Design review: a minibinder against TsaE

A phenylalanine sat on a target loop just ahead of a strand, and that strand and a nearby acidic helical stretch formed the core of the binding site. The target was the bacterial tRNA threonylcarbamoyladenosine biosynthesis protein TsaE, and the binder had 70 residues. All structures and changes in binding came from computation, not measurement.

Target sequence: MGPPAVGRPPVWAGVSGPALSDAEGAARFVTRGPGETRRLGARLGRLLRPGDAVLLSGDLGAGKTVFVQGIARGMGFEGSVSSKSFVLLGEYQGRQSKLYHADLYRLEAPEQAEELAVEEYCADGGLGAEGPERAPHVFPPDHLRVHFEMTGERTRALALEANGPRSGEILARLRR

Starting binder: MKKPMISFDFSQPGPLTKQQKKRLKAYRKLAKEVGGEVIGNQVYVPADDKKILRAVRKLNRKLDKEEKAQ

In silico complex, binder last:
Amino acid sequence: MGPPAVGRPPVWAGVSGPALSDAEGAARFVTRGPGETRRLGARLGRLLRPGDAVLLSGDLGAGKTVFVQGIARGMGFEGSVSSKSFVLLGEYQGRQSKLYHADLYRLEAPEQAEELAVEEYCADGGLGAEGPERAPHVFPPDHLRVHFEMTGERTRALALEANGPRSGEILARLRR
Amino acid sequence: MKKPMISFDFSQPGPLTKQQKKRLKAYRKLAKEVGGEVIGNQVYVPADDKKILRAVRKLNRKLDKEEKAQ
């Protein structure tokens, strides 16, 4: 571990380095390419149960959809998860579980989020949602937040924050 | 396409489970009724119509309930 890692500001103000990894309800991961991002997603996917929600934020191209592809793989779906611009909600059927992928940035009007009723789908599967700020009230109160930051051409920082006891358990297990 | 969709994707290596087959068949039927599209094990349903969204949710709830009752 070199000085550059220590000198880089954390995604979360007031939380840093190895202590961040052990902090209650928060963790930071760095990936060095889409393959690593997908593998981290797959690790998370193996831990999800029906009712679990993962809320994804960050700039376009930061790796949110690649991460969802990983989650789907971890849940047993081996088909293609595409970033089709016309799909608001996708159901991906694994062997024993399913993943709902919502992209709320594609909503034309706020009322569409309520009409989609993503929380109903989440009850029987995992949910990965991009753009949760577009309709923050439609998600389970216990959820895992993941913020993506581009830190280099191929490097990404993923700042995870648990928002409840179940998401806290998921995050603790993901660390190891 | 500019028409928003909901997708239901059952692509996977090997055979679908009994449960997956039932869901896929039901979603294919719904897609035919509401002007959706079926491409192999992928089903697309329009997401810009409240009645269609209601029908999708109703079908999803029915299937989930049946699966829990076994």
């Amino acid at each position: 571990m070199g000085p550059p890692a220590v000198g880089r500001p954390p995604v979360w103000a007031g939380v840093s380095g190895p202590a961040l990894s052990d902090a209650e309800g928060a963790a930071r991961f760095v990936t060095r390419g889409p393959g690593e991002t997908r593998r981290l997603g797959a690790r998370l996917g193996r831990l999800l149960r029906p009712g679990d929600a993962v809320l994804l934020s960050g700039d376009l191209g930061a790796g949110k959809t690649v991460f969802v592809q990983g989650i789907a793989r971890g849940m047993g779906f081996e088909g293609s998860v595409s970033s089709k611009s016309f799909v608001l909600l996708g159901e991906y059927q694994g062997r024993q579980s399913k993943l709902y992928h919502a992209d709320l940035y594609r909503l034309e009007a706020p009322e569409q989020a309520e009409e989609l009723a993503v929380e109903e789908y989440c009850a029987d599967g995992g949910l990965g949602a991009e753009g949760p700020e577009r309709a923050p009230h439609v998600f389970p109160p216990d959820h895992l937040r993941v913020h993506f930051e581009m830190t280099g051409e191929r490097t990404r920082a993923l700042a995870l924050e648990a928002n409840g006891p179940r998401s806290g358990e998921i995050l603790a297990r993901l660390r190891r | 396409m500019k028409k928003p969709m909901i997708s239901f994707d059952f692509s996977q290596p090997g055979p679908l489970t009994k449960q997956q087959k039932k869901r896929l068949k039901a979603y294919r039927k719904l897609a035919k009724e509401v002007g959706g599209e079926v491409i192999g094990n992928q089903v697309y349903v329009p997401a810009d119509d409240k009645k269609i969204l209601r029908a999708v949710r109703k079908l999803n709830r029915k299937l989930d309930k049946e699966e829990k009752a076994q």

The binder's first strand paired backbone to backbone with the target from Phe86 to Gln93, while its second helix lay against the target's Glu115, Leu116, Glu120, Tyr121 and Asp124. Each mutant was made from the running best, initially this design, and compared with it.

Mutant 1. For Ser7 to Ala, in the binder's first strand, the predicted interface was far worse. Alanine kept the packing on the target's Val87 and the backbone hydrogen bonds to Leu89 and Glu91, so local contacts did not explain the drop. Elsewhere, binder Asn60 lost the target's Tyr100 and Tyr121. The edit was dropped.

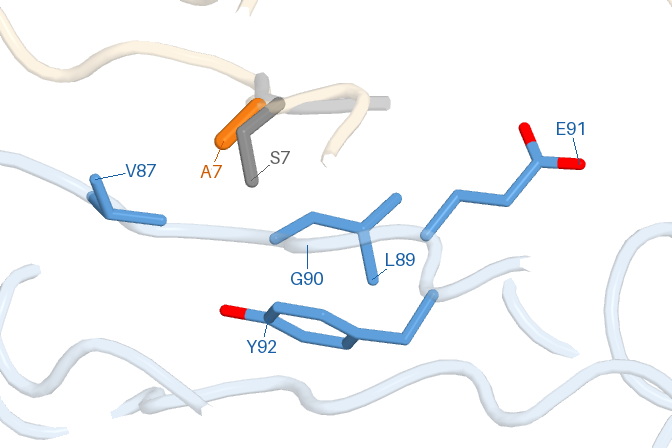
Ser7 to Ala near the target's Val87, Leu89 and Glu91, with the old side chain gray, the new one orange and target residues blue. These views use one predicted model apiece and draw its polar contacts as dashes; the text counts only contacts that most of the models share.

Mutant 2. Gln20 to Lys, in the binder's first helix, gave a likely tighter binder. Lysine still touched the target's Gln93 but gave up hydrogen bonds to the backbone of Gln93 and Gly94. Binder Tyr27 and Asn60 gained contacts with the target's Glu91, so the benefit may have been indirect. This became the running best.

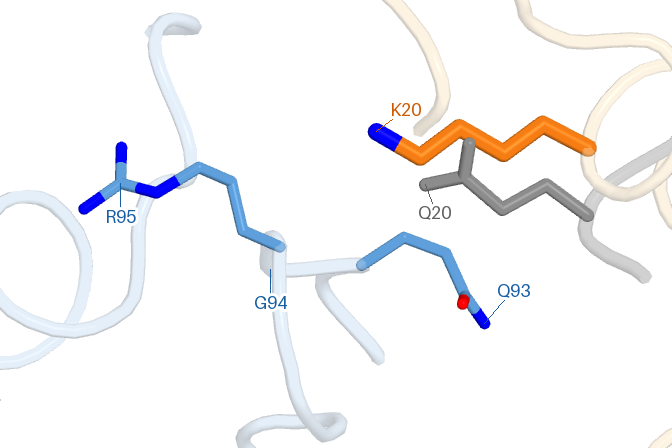
Gln20 to Lys beside the target's Gln93, Gly94 and Arg95.

Mutant 3. With Val56 to Phe, in the second helix, the binder likely ranked below the running best. Valine had grazed the target's Tyr121, whereas phenylalanine found no lasting contact, and binder Asn60 lost its hydrogen bond to the target's Glu91. The ring perhaps fitted poorly here. Valine stayed.

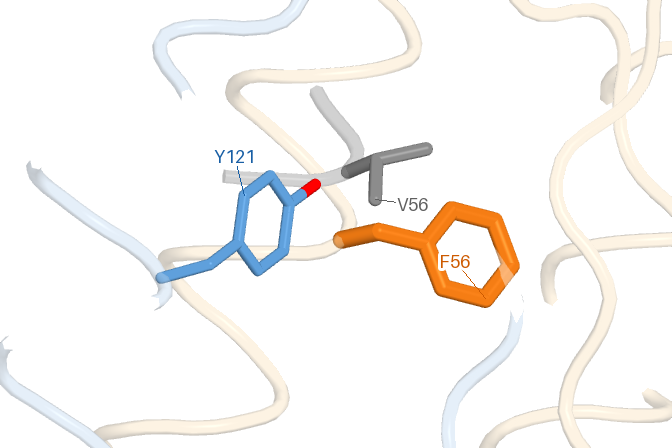
Val56 to Phe near the target's Tyr121.

Mutant 4. The Arg61 to His mutant showed about the same predicted binding. In this second-helix position, a salt bridge to the target's Glu120 gave way to simple packing against it, suggesting that the charge pair added little. Arginine was retained.

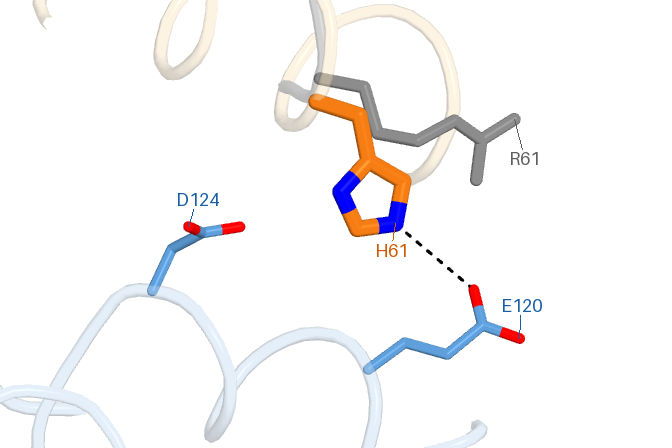
Arg61 to His near the target's Glu120 and Asp124.

Mutant 5. For Met1 to Asn with Leu53 to Asp, the predicted interface was far worse, and the binder could not be placed reliably. Met1, at the chain's start, had touched the target's Phe86, and Leu53, in the second helix, had rested on Glu115 and Leu116. Aspartate plausibly put a repelling charge beside Glu115, but the edits were not separated. Both were dropped.

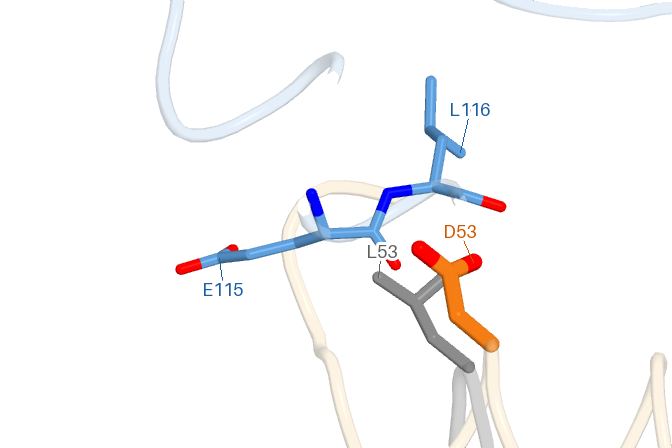
Leu53 to Asp, laid onto the earlier design's pose, by the target's Glu115 and Leu116.

Mutant 6. Asn60 to Lys, in the second helix, was predicted to tighten binding. Asparagine had hydrogen-bonded to the target's Glu91 and Tyr100. Lysine instead formed a salt bridge with Asp124 and a hydrogen bond to the backbone of Tyr121, while still packing on that residue. These gains apparently outweighed the nearby positive charge of the target's Lys98. This became the running best.

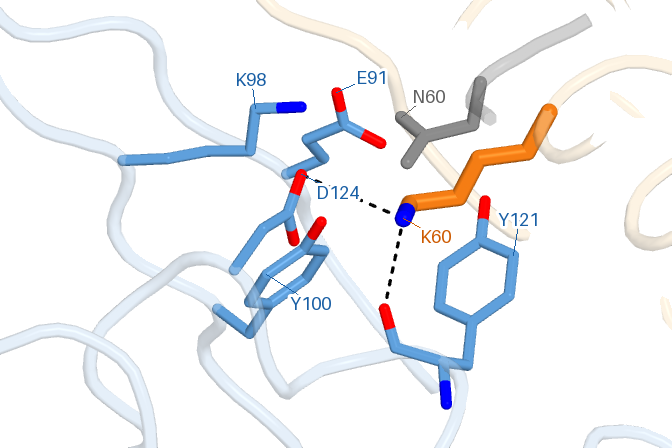
Asn60 to Lys among the target's Glu91, Lys98, Tyr100, Tyr121 and Asp124.

Mutant 7. With Lys60 to Phe, the binder likely ranked far below the running best. The ring lay against the target's Tyr100, Tyr121 and Asp124 but could make neither the salt bridge nor the backbone hydrogen bond. Packing seemed a poor substitute for them, and lysine stayed.

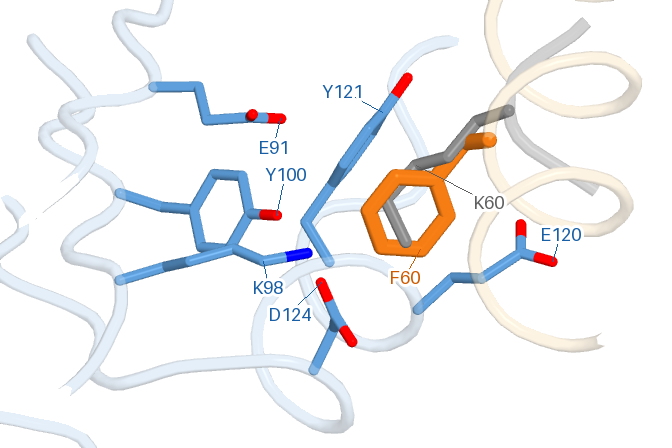
Lys60 to Phe near the target's Tyr100, Tyr121 and Asp124.

Mutant 8. The Asp9 to Ala mutant showed poorer predicted binding. At this first-strand position, alanine preserved the backbone pairing with the target's Glu91 and Gln93 and added Phe77 to the packing on Tyr92. However, binder Gln12 lost its hold on the target's Phe77 and Glu78, so aspartate may have helped position the following binder loop. The edit was dropped.

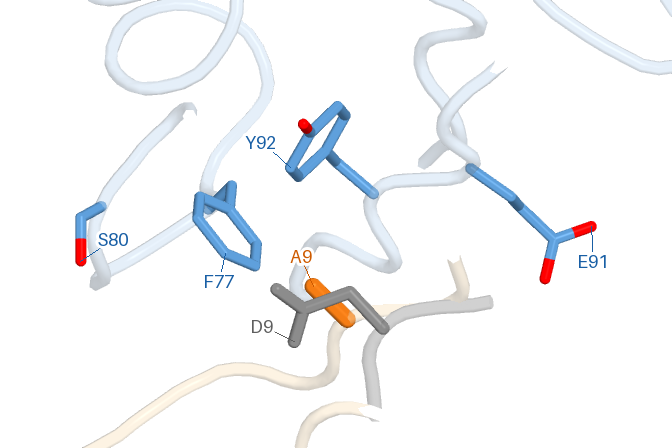
Asp9 to Ala near the target's Phe77, Glu91 and Tyr92.

Mutant 9. For Met5 to Gln with Lys60 to Leu, the predicted interface was far worse. Gln5, in the first strand, kept methionine's contacts with the target's Phe86 and Leu88 and added a backbone hydrogen bond to Leu89. Leu60 retained only packing on the target's Tyr121. Losing lysine's polar contacts was a plausible cause, though neither edit was tested alone. Neither was kept.

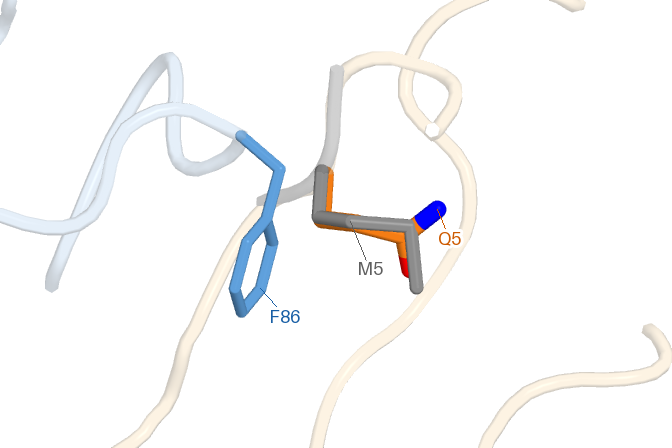
Met5 to Gln beside the target's Phe86.

Mutant 10. Leu53 to Lys gave a likely looser binder. Lysine gained a salt bridge to the target's Glu115 and still touched Leu116, but lost leucine's contact with Gln112. Binder Ile6 also came away from the target's Leu116. This patch seemed to prefer a nonpolar side chain even to a complementary charge, and leucine stayed.

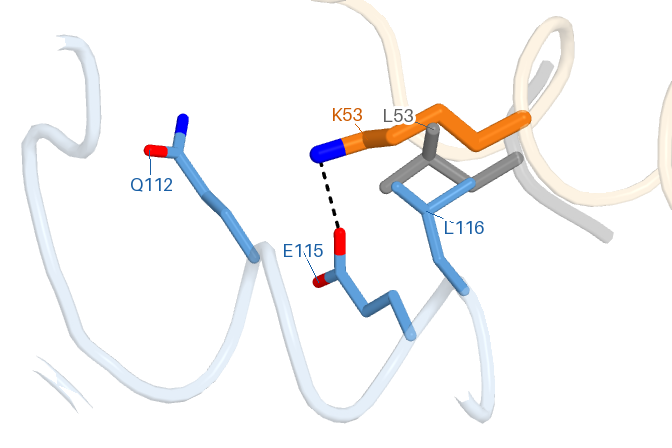
Leu53 to Lys against the target's Gln112, Glu115 and Leu116.

Mutant 11. With Ser7 to Thr, the binder likely ranked below the running best. The backbone pairing held, but packing shifted from the target's Val87 to Gly90, and binder Gln12 lost the target's Phe77 and Glu78. Threonine generally suits strands, but that was apparently not enough here. Serine stayed.

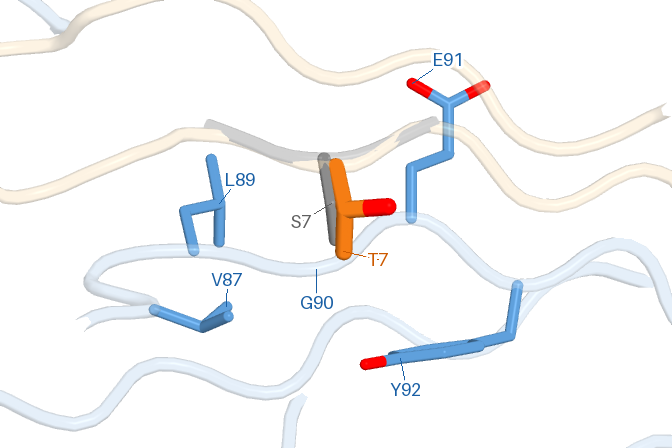
Ser7 to Thr near the target's Val87, Gly90 and Tyr92.

Mutant 12. The Lys60 to Arg mutant showed far poorer predicted binding. Arginine kept the salt bridge to the target's Asp124, added one to Glu91 and hydrogen-bonded to Tyr100, but lost the bond to Tyr121's backbone. More distant contacts from binder Gln12 and Ala47 also disappeared. The site seemed to need lysine's geometry as well as its charge, and the edit was dropped.

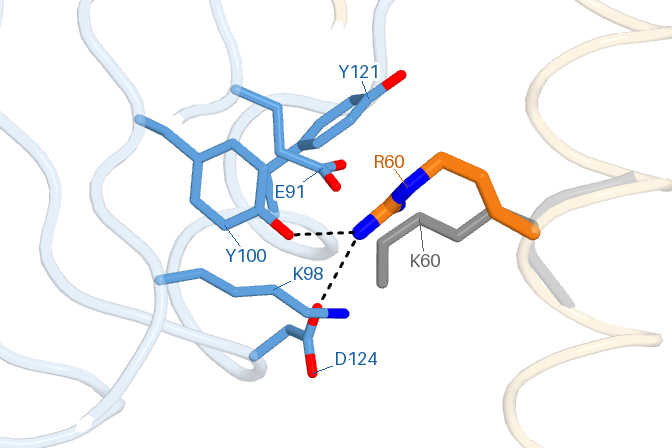
Lys60 to Arg among the target's Glu91, Lys98, Tyr100, Tyr121 and Asp124.

Mutant 13. For Lys2 to Ser with Lys3 to Arg, the predicted interface was about equal to that of the running best. In the binder's opening loop, position 2 went from resting on the target's Phe86 to brushing it, and position 3 remained marginal. These contacts appeared to matter little. Both lysines stayed.

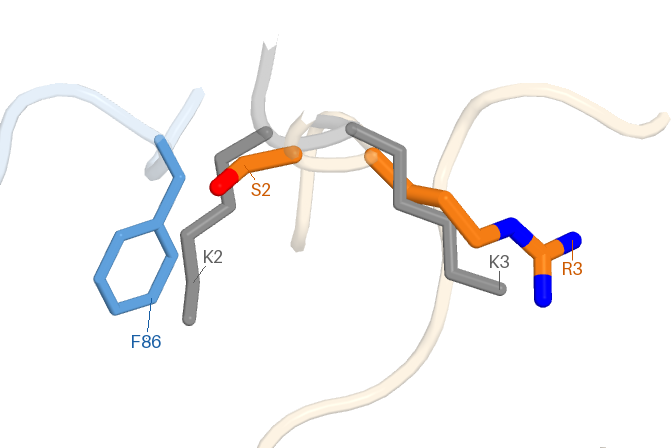
Lys2 to Ser and Lys3 to Arg near the target's Phe86.

Mutant 14. Lys50 to Arg, in the second helix, left the binder likely on par with the running best. Lysine had scarcely reached the target's Glu115, while arginine packed against it and formed a salt bridge. Water may have offset the value of this charge pair. The edit was not carried forward.

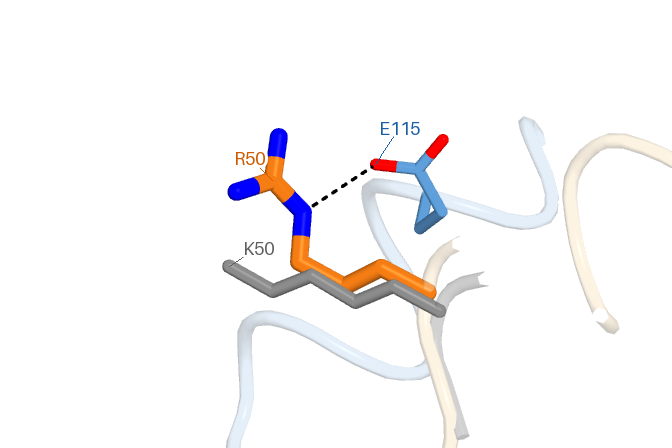
Lys50 to Arg beside the target's Glu115.

Mutant 15. With Ser7 to Ile and Asp48 to Glu, the binder likely ranked above the running best. Isoleucine kept the backbone pairing and extended the packing from the target's Val87 to Gly90 and Tyr92. Glu48, in a binder loop, remained near the like charge of the target's Glu108. The broader nonpolar contact was the more obvious explanation, but neither edit was isolated. Both entered the running best.

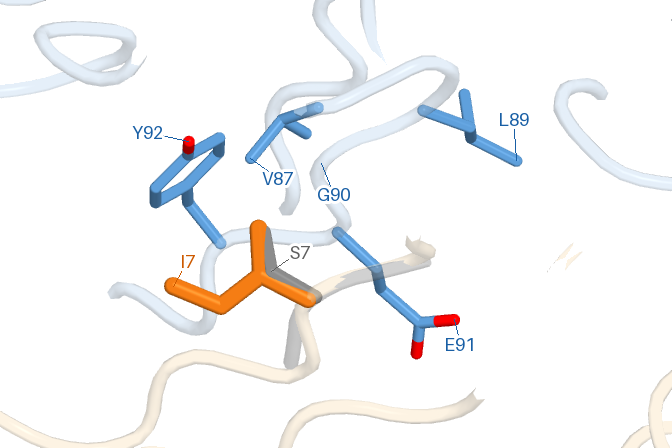
Ser7 to Ile against the target's Val87, Gly90 and Tyr92.

Mutant 16. The Glu48 to Ile mutant showed far poorer predicted binding. Isoleucine removed the like-charge pairing with the target's Glu108 and touched Gln112. However, binder Ala47 and Leu53 lost their contacts with Gln112, and binder Ile6 lost the target's Leu116. The branched side chain may have displaced this part of the interface. Glutamate stayed.

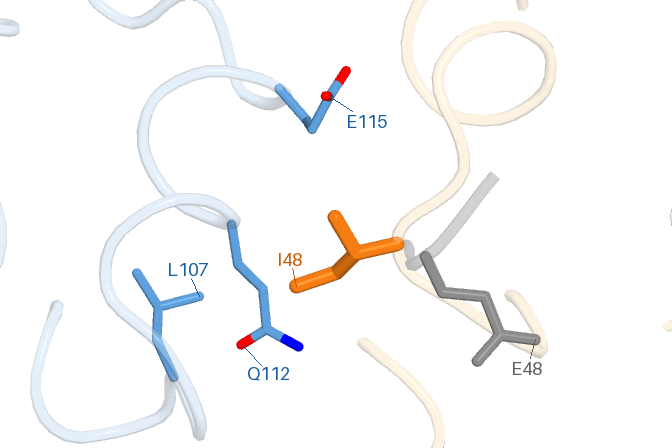
Glu48 to Ile near the target's Leu107, Gln112 and Glu115, with the old binder laid onto the new pose.

Mutant 17. For Ile7 to Gln with Phe8 to His, both in the first strand, the predicted interface was worse. Gln7 hydrogen-bonded to the target's Tyr92 but left Gly90, and His8 kept the packing on Glu91 while bonding to Tyr121. Binder Ile6 lost the target's Leu89 and Leu116. The new polar bonds apparently did not repay the lost packing, though the responsible edit was unclear. Both were dropped.

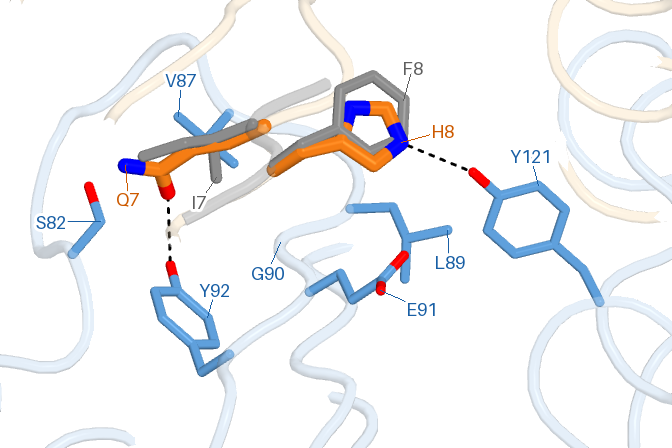
Ile7 to Gln and Phe8 to His near the target's Val87, Gly90, Glu91, Tyr92 and Tyr121.

The best design overall was mutant 15, carrying Ser7 to Ile, Gln20 to Lys, Asp48 to Glu and Asn60 to Lys. It was predicted to bind far better than the start, with a confidently modelled interface.

Final binder: MKKPMIIFDFSQPGPLTKQKKKRLKAYRKLAKEVGGEVIGNQVYVPAEDKKILRAVRKLKRKLDKEEKAQ

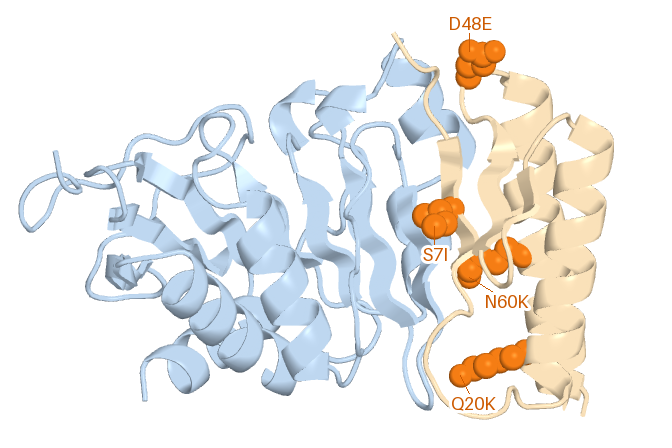
The final complex, with the target pale blue, the binder pale orange and side chains that differ from the start as orange spheres.

The predictions favored a binder strand, positions 5 to 9, paired with the target from Phe86 to Gln93. Along it they favored nonpolar side chains, with Ile6 on the target's Leu89 and Leu116 and Ile7 across Val87, Gly90 and Tyr92, although Ile7 was only tested alongside Glu48. Asp9 was preferred to alanine, and Lys20, near the target's Gly94 and Arg95, to glutamine.

On the binder's second helix, they favored leucine at 53 against the target's Gln112 and Glu115, the compact valine at 56, and specifically lysine at 60, reaching the target's Asp124 and the backbone of Tyr121. Adding a salt bridge at binder position 50 or removing one at 61 made little predicted difference. The substitutions to avoid were alanine or threonine at 7, isoleucine at 48, a charge at 53, phenylalanine at 56, and arginine or a nonpolar side chain at 60.